A phenylalanine on a target loop, just after a methionine and a proline, was the landmark of this site. The target was a TIGR02301 family protein from Lichenibacterium, possibly one domain of it, and its partner was a 65-residue minibinder. All structures and outcomes here were predicted by a model, and none was tested in the laboratory.

Target: MPATLNRFGLAVSALTAAGAVALWQPSASAGQPRPVAEADDPLQVLADVVLIESDCRQFNVDYGRLFAYAERNGIRPVDIMPFGERRAAFDADYRRRARDTQGSRLCGALAQDRDALIPGVFTAR

Starting binder: MKLTKEEFKKVLEMMPPEGKTLAKFIEFMPEDELSEEHQKEALEYILKKAKNPKHKEILKKLLKQ

The two are predicted to dock like this:
Amino acid sequence: MPATLNRFGLAVSALTAAGAVALWQPSASAGQPRPVAEADDPLQVLADVVLIESDCRQFNVDYGRLFAYAERNGIRPVDIMPFGERRAAFDADYRRRARDTQGSRLCGALAQDRDALIPGVFTAR
Amino acid sequence: MKLTKEEFKKVLEMMPPEGKTLAKFIEFMPEDELSEEHQKEALEYILKKAKNPKHKEILKKLLKQ
Repeated sequence: MPATLNRFGLAVSALTAAGAVALWQPSASAGQPRPVAEADDPLQVLADVVLIESDCRQFNVDYGRLFAYAERNGIRPVDIMPFGERRAAFDADYRRRARDTQGSRLCGALAQDRDALIPGVFTAR
Repeated sequence: MKLTKEEFKKVLEMMPPEGKTLAKFIEFMPEDELSEEHQKEALEYILKKAKNPKHKEILKKLLKQ
């Protein structure tokens, strides 16, 4: 009699696990506004990649891929030069990440996250 | 005074947090963005950020040229 409930119970269990993933889907949805996008702000992403290259000896950065990402998000290399209009914000983002994330969290977890976001941005040094 | 691209890269390397990365940005910029005016603005910005006294003296000398 309850055999269909057992099959639905397994599906509900999978949906329950997907509930934690659902928190990701709003963050990962393209085109949705981000009321608080500190981790996914394109300028912060650029700063994170640069910080990882600076502090993590195992990585080089493919700047072609990095600036292709920046261009897709309306950021040119000139914008983050010392005379660029985004430089102060870039410095703030860099300093914030450097303060908050270090060691294996930077060179492991964050680097993996940024490589997933910009495939191929890190190469072996 | 106007620095060569190579001289300007060496100046950018004085920039905290990591000037080596900043110097690589030059490779992805049009050369006309390296005007004397832009170089002066960058030197002034880097001088404000520099912590090394030897770098500060070099930047001051370059700005006086």

The binder's second helix lay against target Val50, Tyr63, Phe67 and Met81, and its third against target Pro82 and Phe83. Each trial altered the parent, meaning the best design so far. Residues below are the binder's unless marked as the target's.

Trial 1 made p.Phe28Thr in helix 2, where the ring rested on target Tyr63, Gly64 and Phe67. With this change, affinity was predicted to hold about steady, and the parent stayed. Threonine reached only target Phe67, suggesting that the ring's wider coverage was dispensable in this background.

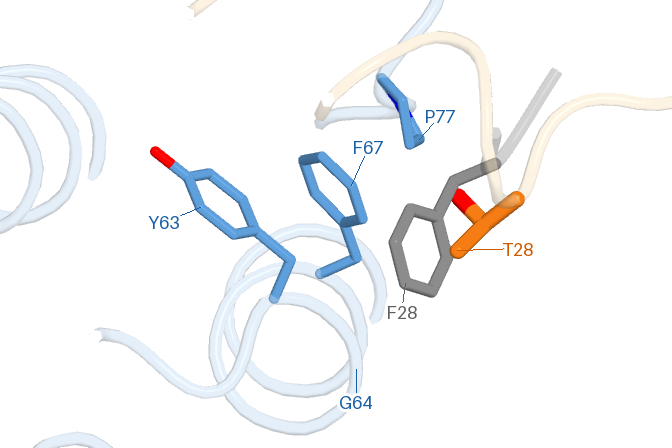
The p.Phe28Thr site, with the old side chain gray, the new one orange, and target Tyr63, Gly64, Phe67 and Pro77 blue. These views use one predicted model apiece and draw its polar contacts as dashes; a bond that most other predictions lack is treated as absent in the text.

Trial 2 paired p.Pro17Lys in helix 2 with p.His38Arg in helix 3. The proline had touched target Tyr94, and the histidine target Phe83. The model flagged a possible affinity gain, and both changes were kept. Lys17 formed a salt bridge with target Asp55, while Arg38 stayed on target Phe83. The charge pair may have helped, but neither change was tried alone.

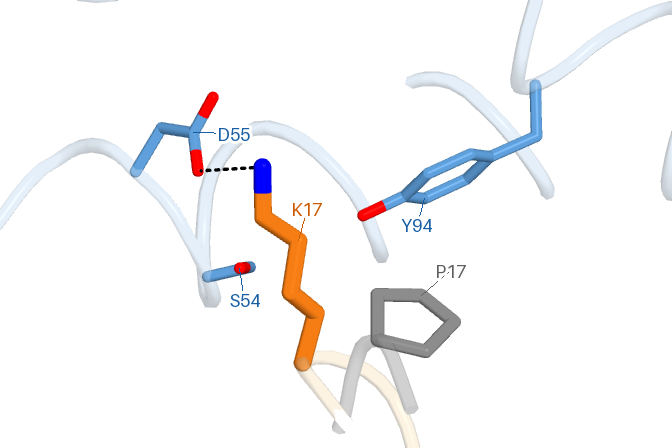
The p.Pro17Lys site with target Ser54, Asp55 and Tyr94, the old binder overlaid on the new pose.

Trial 3 introduced p.Ile26Val, where helix 2 met target Met81. Per the model, this probably enhanced recognition, and it was carried forward. Valine kept the contact, and Phe8 and Met29 also settled against target Met81, perhaps because removing a methyl group made room.

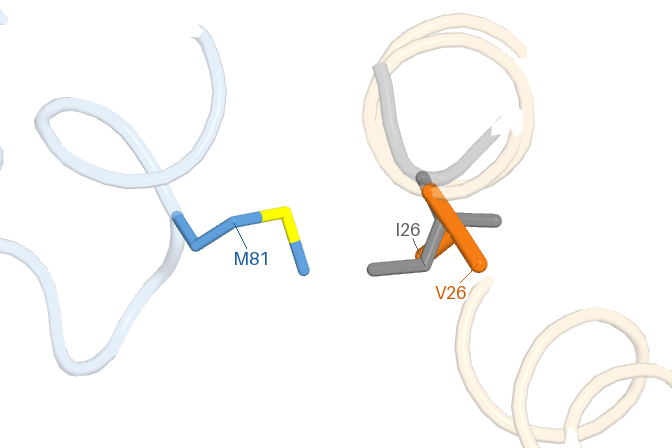
The p.Ile26Val site beside target Met81.

Trial 4 combined p.Phe8Ser, p.Met15Asp and p.Glu41Asp. Phe8 had leaned on target Met81, Met15 had grazed target Arg87, and Glu41 had lain against target Phe83. With all three, affinity was expected to fall sharply, so they were dropped. No reliable binding pose emerged. Making two hydrophobic residues polar may have weakened the fold, though no single change could be blamed.

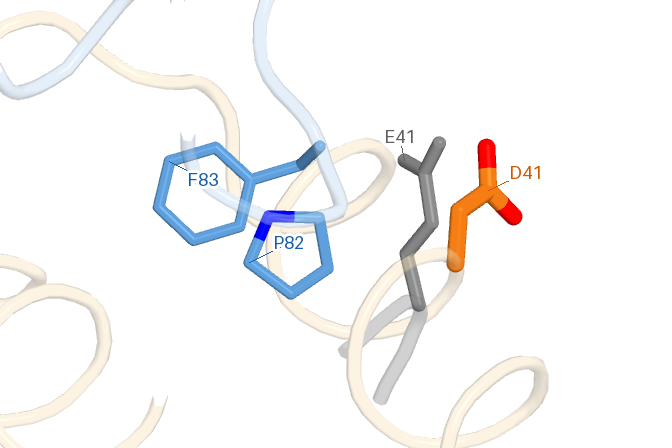
The p.Glu41Asp site with target Pro82 and Phe83, the variant overlaid on the parent's pose.

Trial 5 joined p.Met29Phe, in a loop touching target Val78, Met81 and Phe83, to p.Ala42Glu, in helix 3 against target Pro82 and Phe83. The prediction flagged a possible affinity loss, and the parent stood. Both positions lost target Phe83, although Phe29 picked up target Pro77. Poorer enclosure of the target loop was a plausible cause.

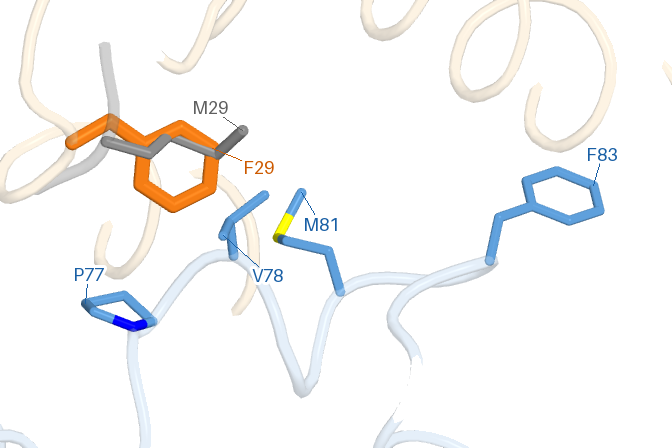
The p.Met29Phe site among target Pro77, Val78, Met81 and Phe83.

Trial 6 made p.Lys49Arg in helix 3, where lysine sat near the like charge of target Arg95. In the model, recognition was probably left intact, and the change was not adopted. Arginine formed a salt bridge with target Asp91, whose benefit may have been offset by the cost of shedding water.

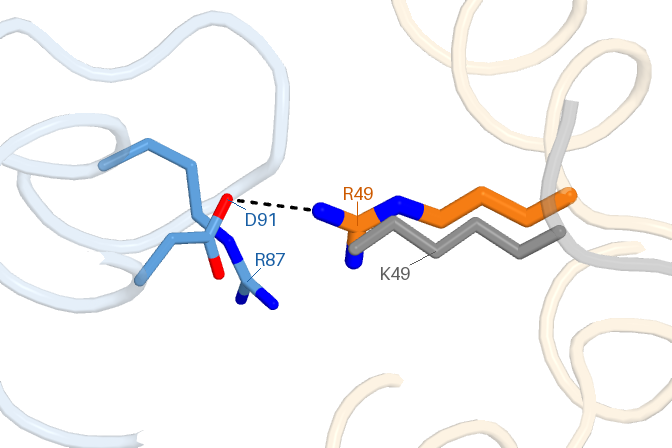
The p.Lys49Arg site with target Arg87 and Asp91.

Trial 7 placed p.Glu33Ile at a loop position touching target Val78. With isoleucine there, predicted affinity fell steeply, and glutamate stayed. The contact survived, but Phe28 lost target Pro77 and Met29 lost target Phe83. The branched side chain may have reshaped the loop, and it also removed a negative charge near target Arg76.

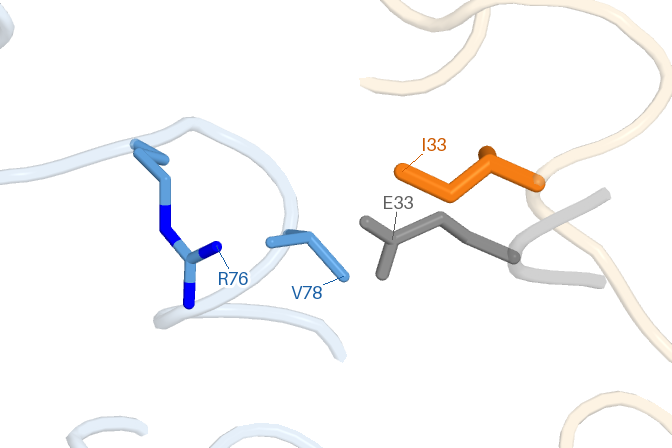
The p.Glu33Ile site with target Arg76 and Val78.

Trial 8 tried p.Leu22Phe, where helix 2 pressed on target Pro82. The calculation flagged a possible large loss of affinity, and leucine was retained. The ring met target Met81 and Arg87 instead of the proline, suggesting that it could not fit the space leucine had filled.

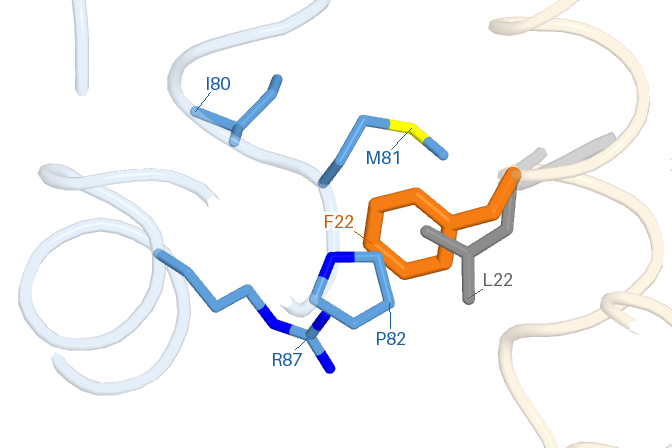
The p.Leu22Phe site among target Ile80, Met81, Pro82 and Arg87.

Trial 9 made p.Thr21Ile in helix 2. Threonine had touched target Val50 and Tyr63, hydrogen bonding to the latter. According to the model, recognition probably improved greatly, and this became the parent. Ile21 lay on target Val50, Phe25 regained target Tyr63, and Glu33 formed a salt bridge with target Arg76, while a few contacts elsewhere lapsed. A nonpolar partner for the target's valine apparently outweighed the hydrogen bond.

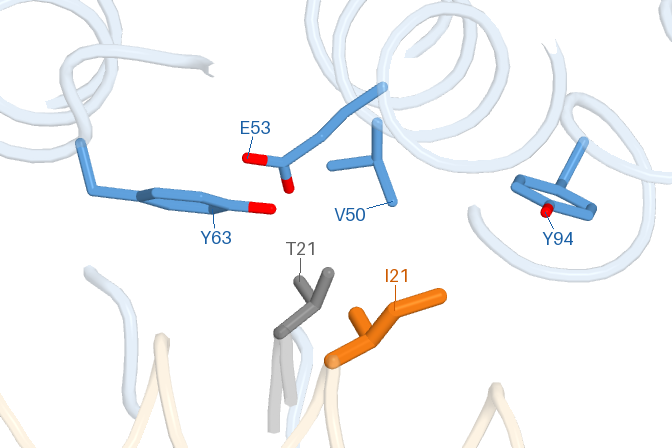
The p.Thr21Ile site with target Val50, Glu53, Tyr63 and Tyr94.

Trial 10 introduced p.Phe8Ala in helix 1, where the ring by now had no consistent target contact. With alanine, affinity was predicted to drop sharply, and the change was discarded. The binder could not be placed with confidence. Since the variant carrying serine here had behaved likewise, Phe8 probably supported the binder's own fold.

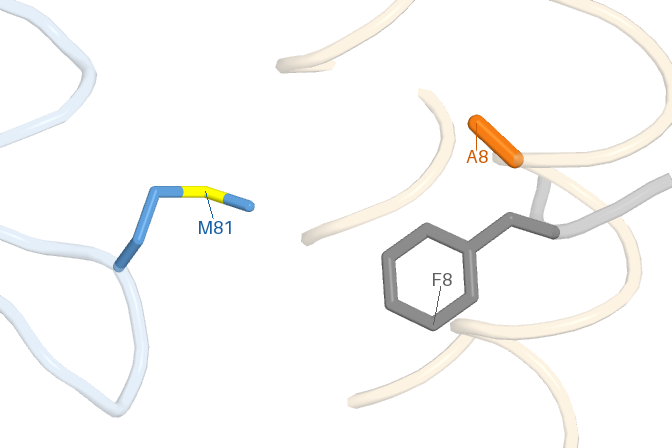
The p.Phe8Ala site with target Met81.

Trial 11 made p.Lys49Tyr, replacing a lysine that had no lasting target contact in this parent. The model flagged a possible large affinity loss, so lysine remained. Tyrosine found no partner either, and among other shifts Tyr45 lost its hydrogen bond to target Arg87 and Met29 left target Phe83. Any harm seemed indirect, and local contacts did not explain it.

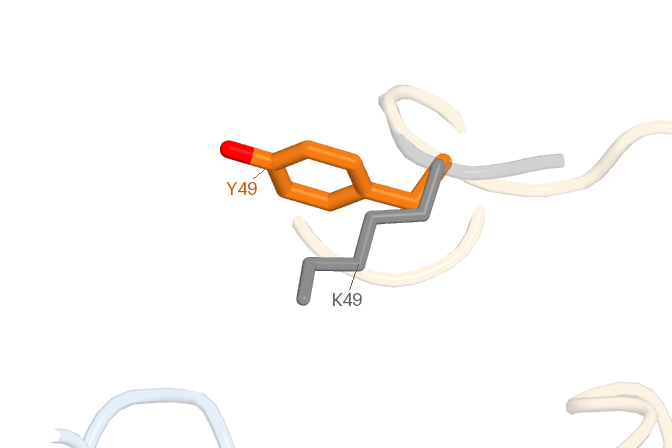
The p.Lys49Tyr site, the old binder overlaid on the new pose, with no target residue close enough to draw.

Trial 12 tried p.Ala42Ser, at the methyl group facing target Pro82 and Phe83. Per the model, this probably impaired recognition severely, and it was set aside. Serine kept only target Pro82. Its hydroxyl was presumably costly to bury against nonpolar rings.

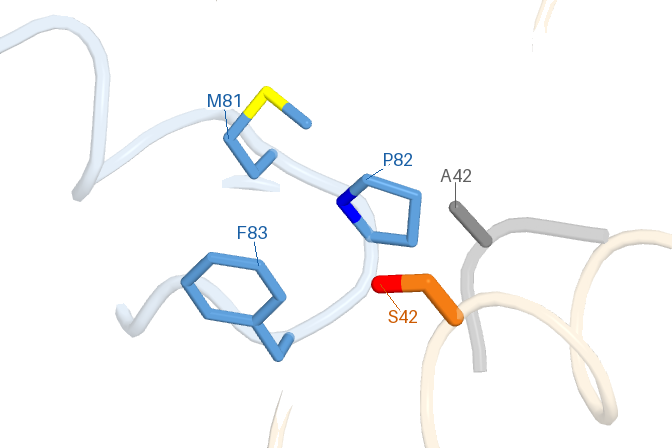
The p.Ala42Ser site with target Met81, Pro82 and Phe83.

Trial 13 placed p.Leu34Tyr in a loop, where leucine only brushed target Phe83. With tyrosine, expected affinity fell a long way, and the parent stayed. No dependable pose was available to explain why, though the larger ring may have disturbed the binder's internal packing.

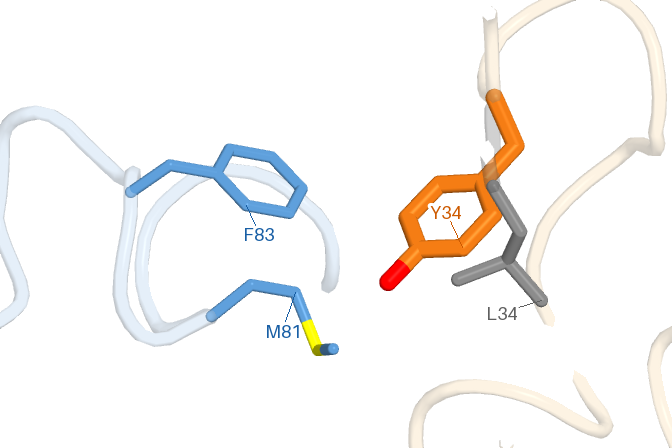
The p.Leu34Tyr site with target Met81 and Phe83.

Trial 14 reversed a charge in helix 3 with p.Glu41Lys, where glutamate lay against target Phe83. The prediction flagged a possible affinity gain, and lysine was kept. It touched the same ring, so contacts did not account for the gain; its longer hydrocarbon stem or its positive charge may have suited the aromatic surface.

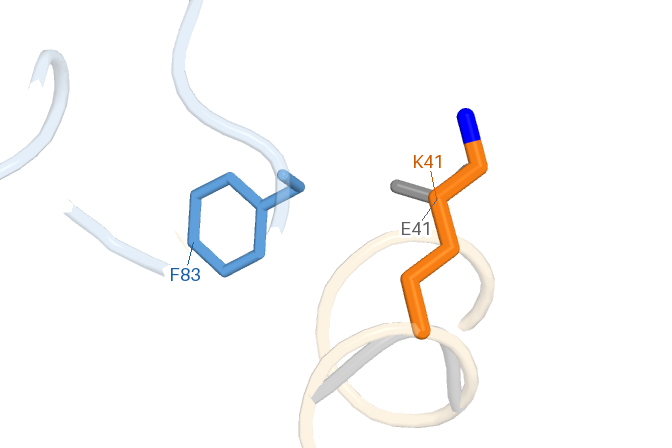
The p.Glu41Lys site with target Phe83, the old binder overlaid on the new pose.

Trial 15 combined p.Glu18Asp, p.Phe28Thr and p.Arg38Met. Glu18 had no regular target partner, Phe28 covered target Tyr63, Gly64 and Phe67, and Arg38 touched target Phe83. In the model, recognition was probably much impaired, and all three were dropped. The pose became uncertain. Thr28 had been tolerated earlier, which cast suspicion on the other changes or the combination, although the parent had since changed.

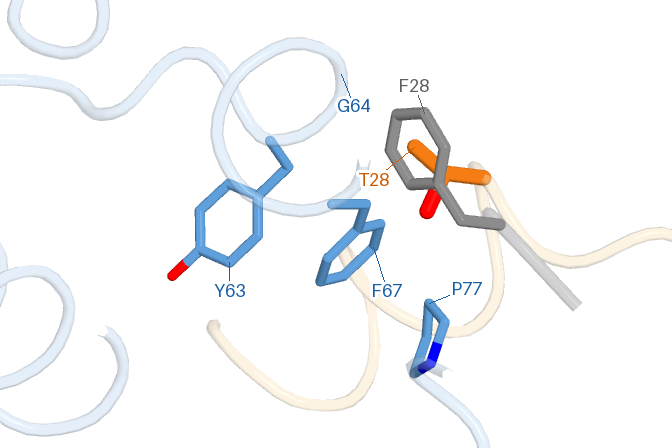
The p.Phe28Thr site with target Tyr63, Gly64, Phe67 and Pro77.

Trial 16 brought together p.Lys2Asn, p.Pro16Gly and p.Asp32Ser, all at loop positions without persistent target contacts. With this set, affinity was predicted to rise, and it was carried forward. The new residues stayed off the target, but Lys17 gained a hydrogen bond to the backbone of target Ser54, and Tyr45 settled against target Arg87. Altered loops may have let the helices seat better, though no change was isolated.

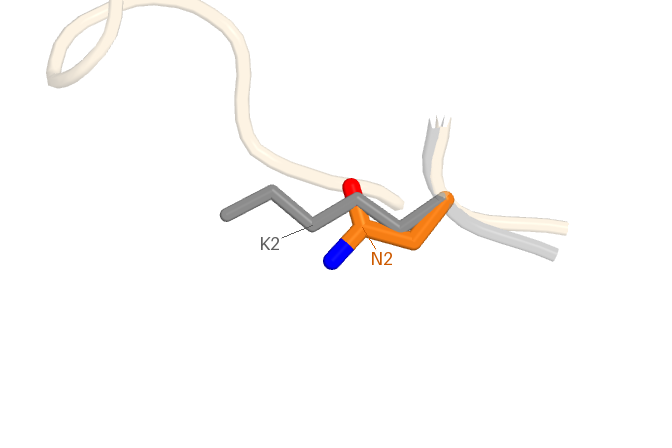
The p.Lys2Asn site, with no target residue near enough to draw.

Trial 17 made p.Ala42Leu, again at the alanine against target Pro82 and Phe83. The calculation flagged a possible large affinity loss, and alanine stayed. Leucine met target Met81 and Pro82, while Lys17, Glu18 and Ile21 lost their links to target Ser54, Arg87 and Val50, respectively. The added bulk probably levered helix 2 out of position.

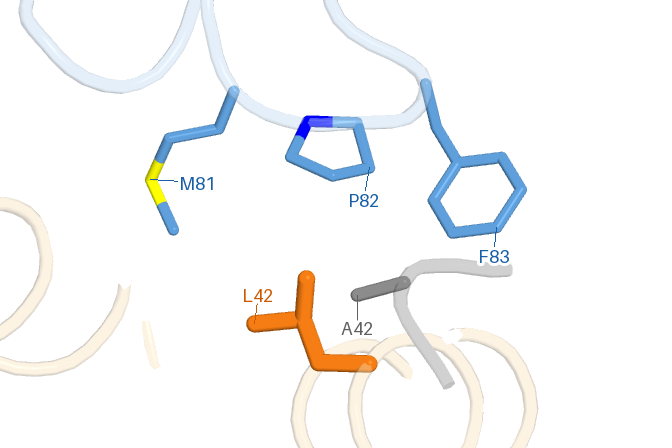
The p.Ala42Leu site with target Met81, Pro82 and Phe83.

Trial 18 tried p.Ile21Leu, at the contact with target Val50. Per the model, recognition probably remained much the same, and the parent was retained. Leucine touched target Val50 and Tyr63, while Phe25 lost target Val50. Nonpolar character seemed to matter more here than branching.

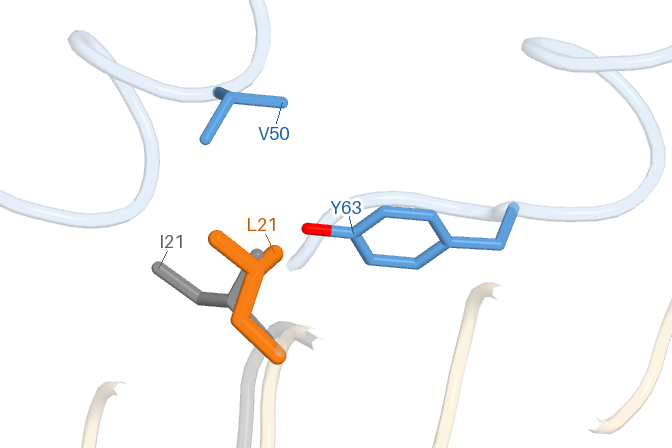
The p.Ile21Leu site with target Val50 and Tyr63.

The best design was therefore the one from trial 16, predicted to be far better than the start. It carried p.Lys2Asn, p.Pro16Gly, p.Pro17Lys, p.Thr21Ile, p.Ile26Val, p.Asp32Ser, p.His38Arg and p.Glu41Lys.

Final binder: MNLTKEEFKKVLEMMGKEGKILAKFVEFMPESELSEERQKKALEYILKKAKNPKHKEILKKLLKQ

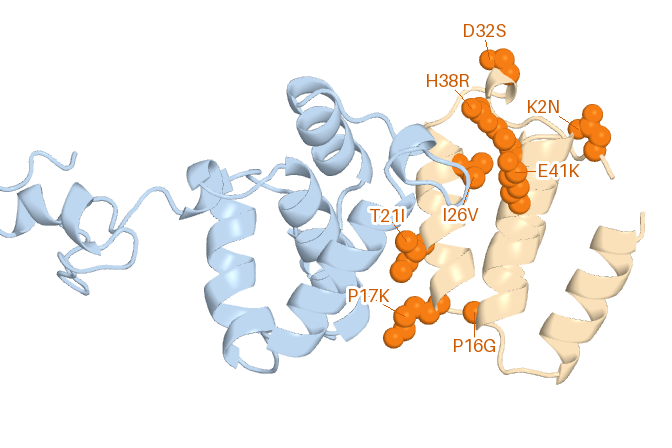
The final complex, with the target pale blue, the binder pale orange, and side chains that differ from the start as orange spheres.

The predictions favored a nonpolar face on helix 2: isoleucine or leucine at 21 for target Val50, Leu22 for target Pro82, Val26 for target Met81, and Phe25 spanning target Val50, Tyr63, Phe67, Ile80 and Met81. Around target Phe83, they favored Met29, the long cationic Arg38 and Lys41, and a small, nonpolar Ala42. Polar links lined the rim, from Lys17 to target Ser54, Glu18 to target Arg87, Glu33 to target Arg76, and Tyr45 to target Arg87 and Asp91. The predictions disfavored bulk or polarity at 42, the aromatic replacements tried at 22, 34 and 49, isoleucine at 33, and loss of the Phe8 ring, even when it lay off the interface.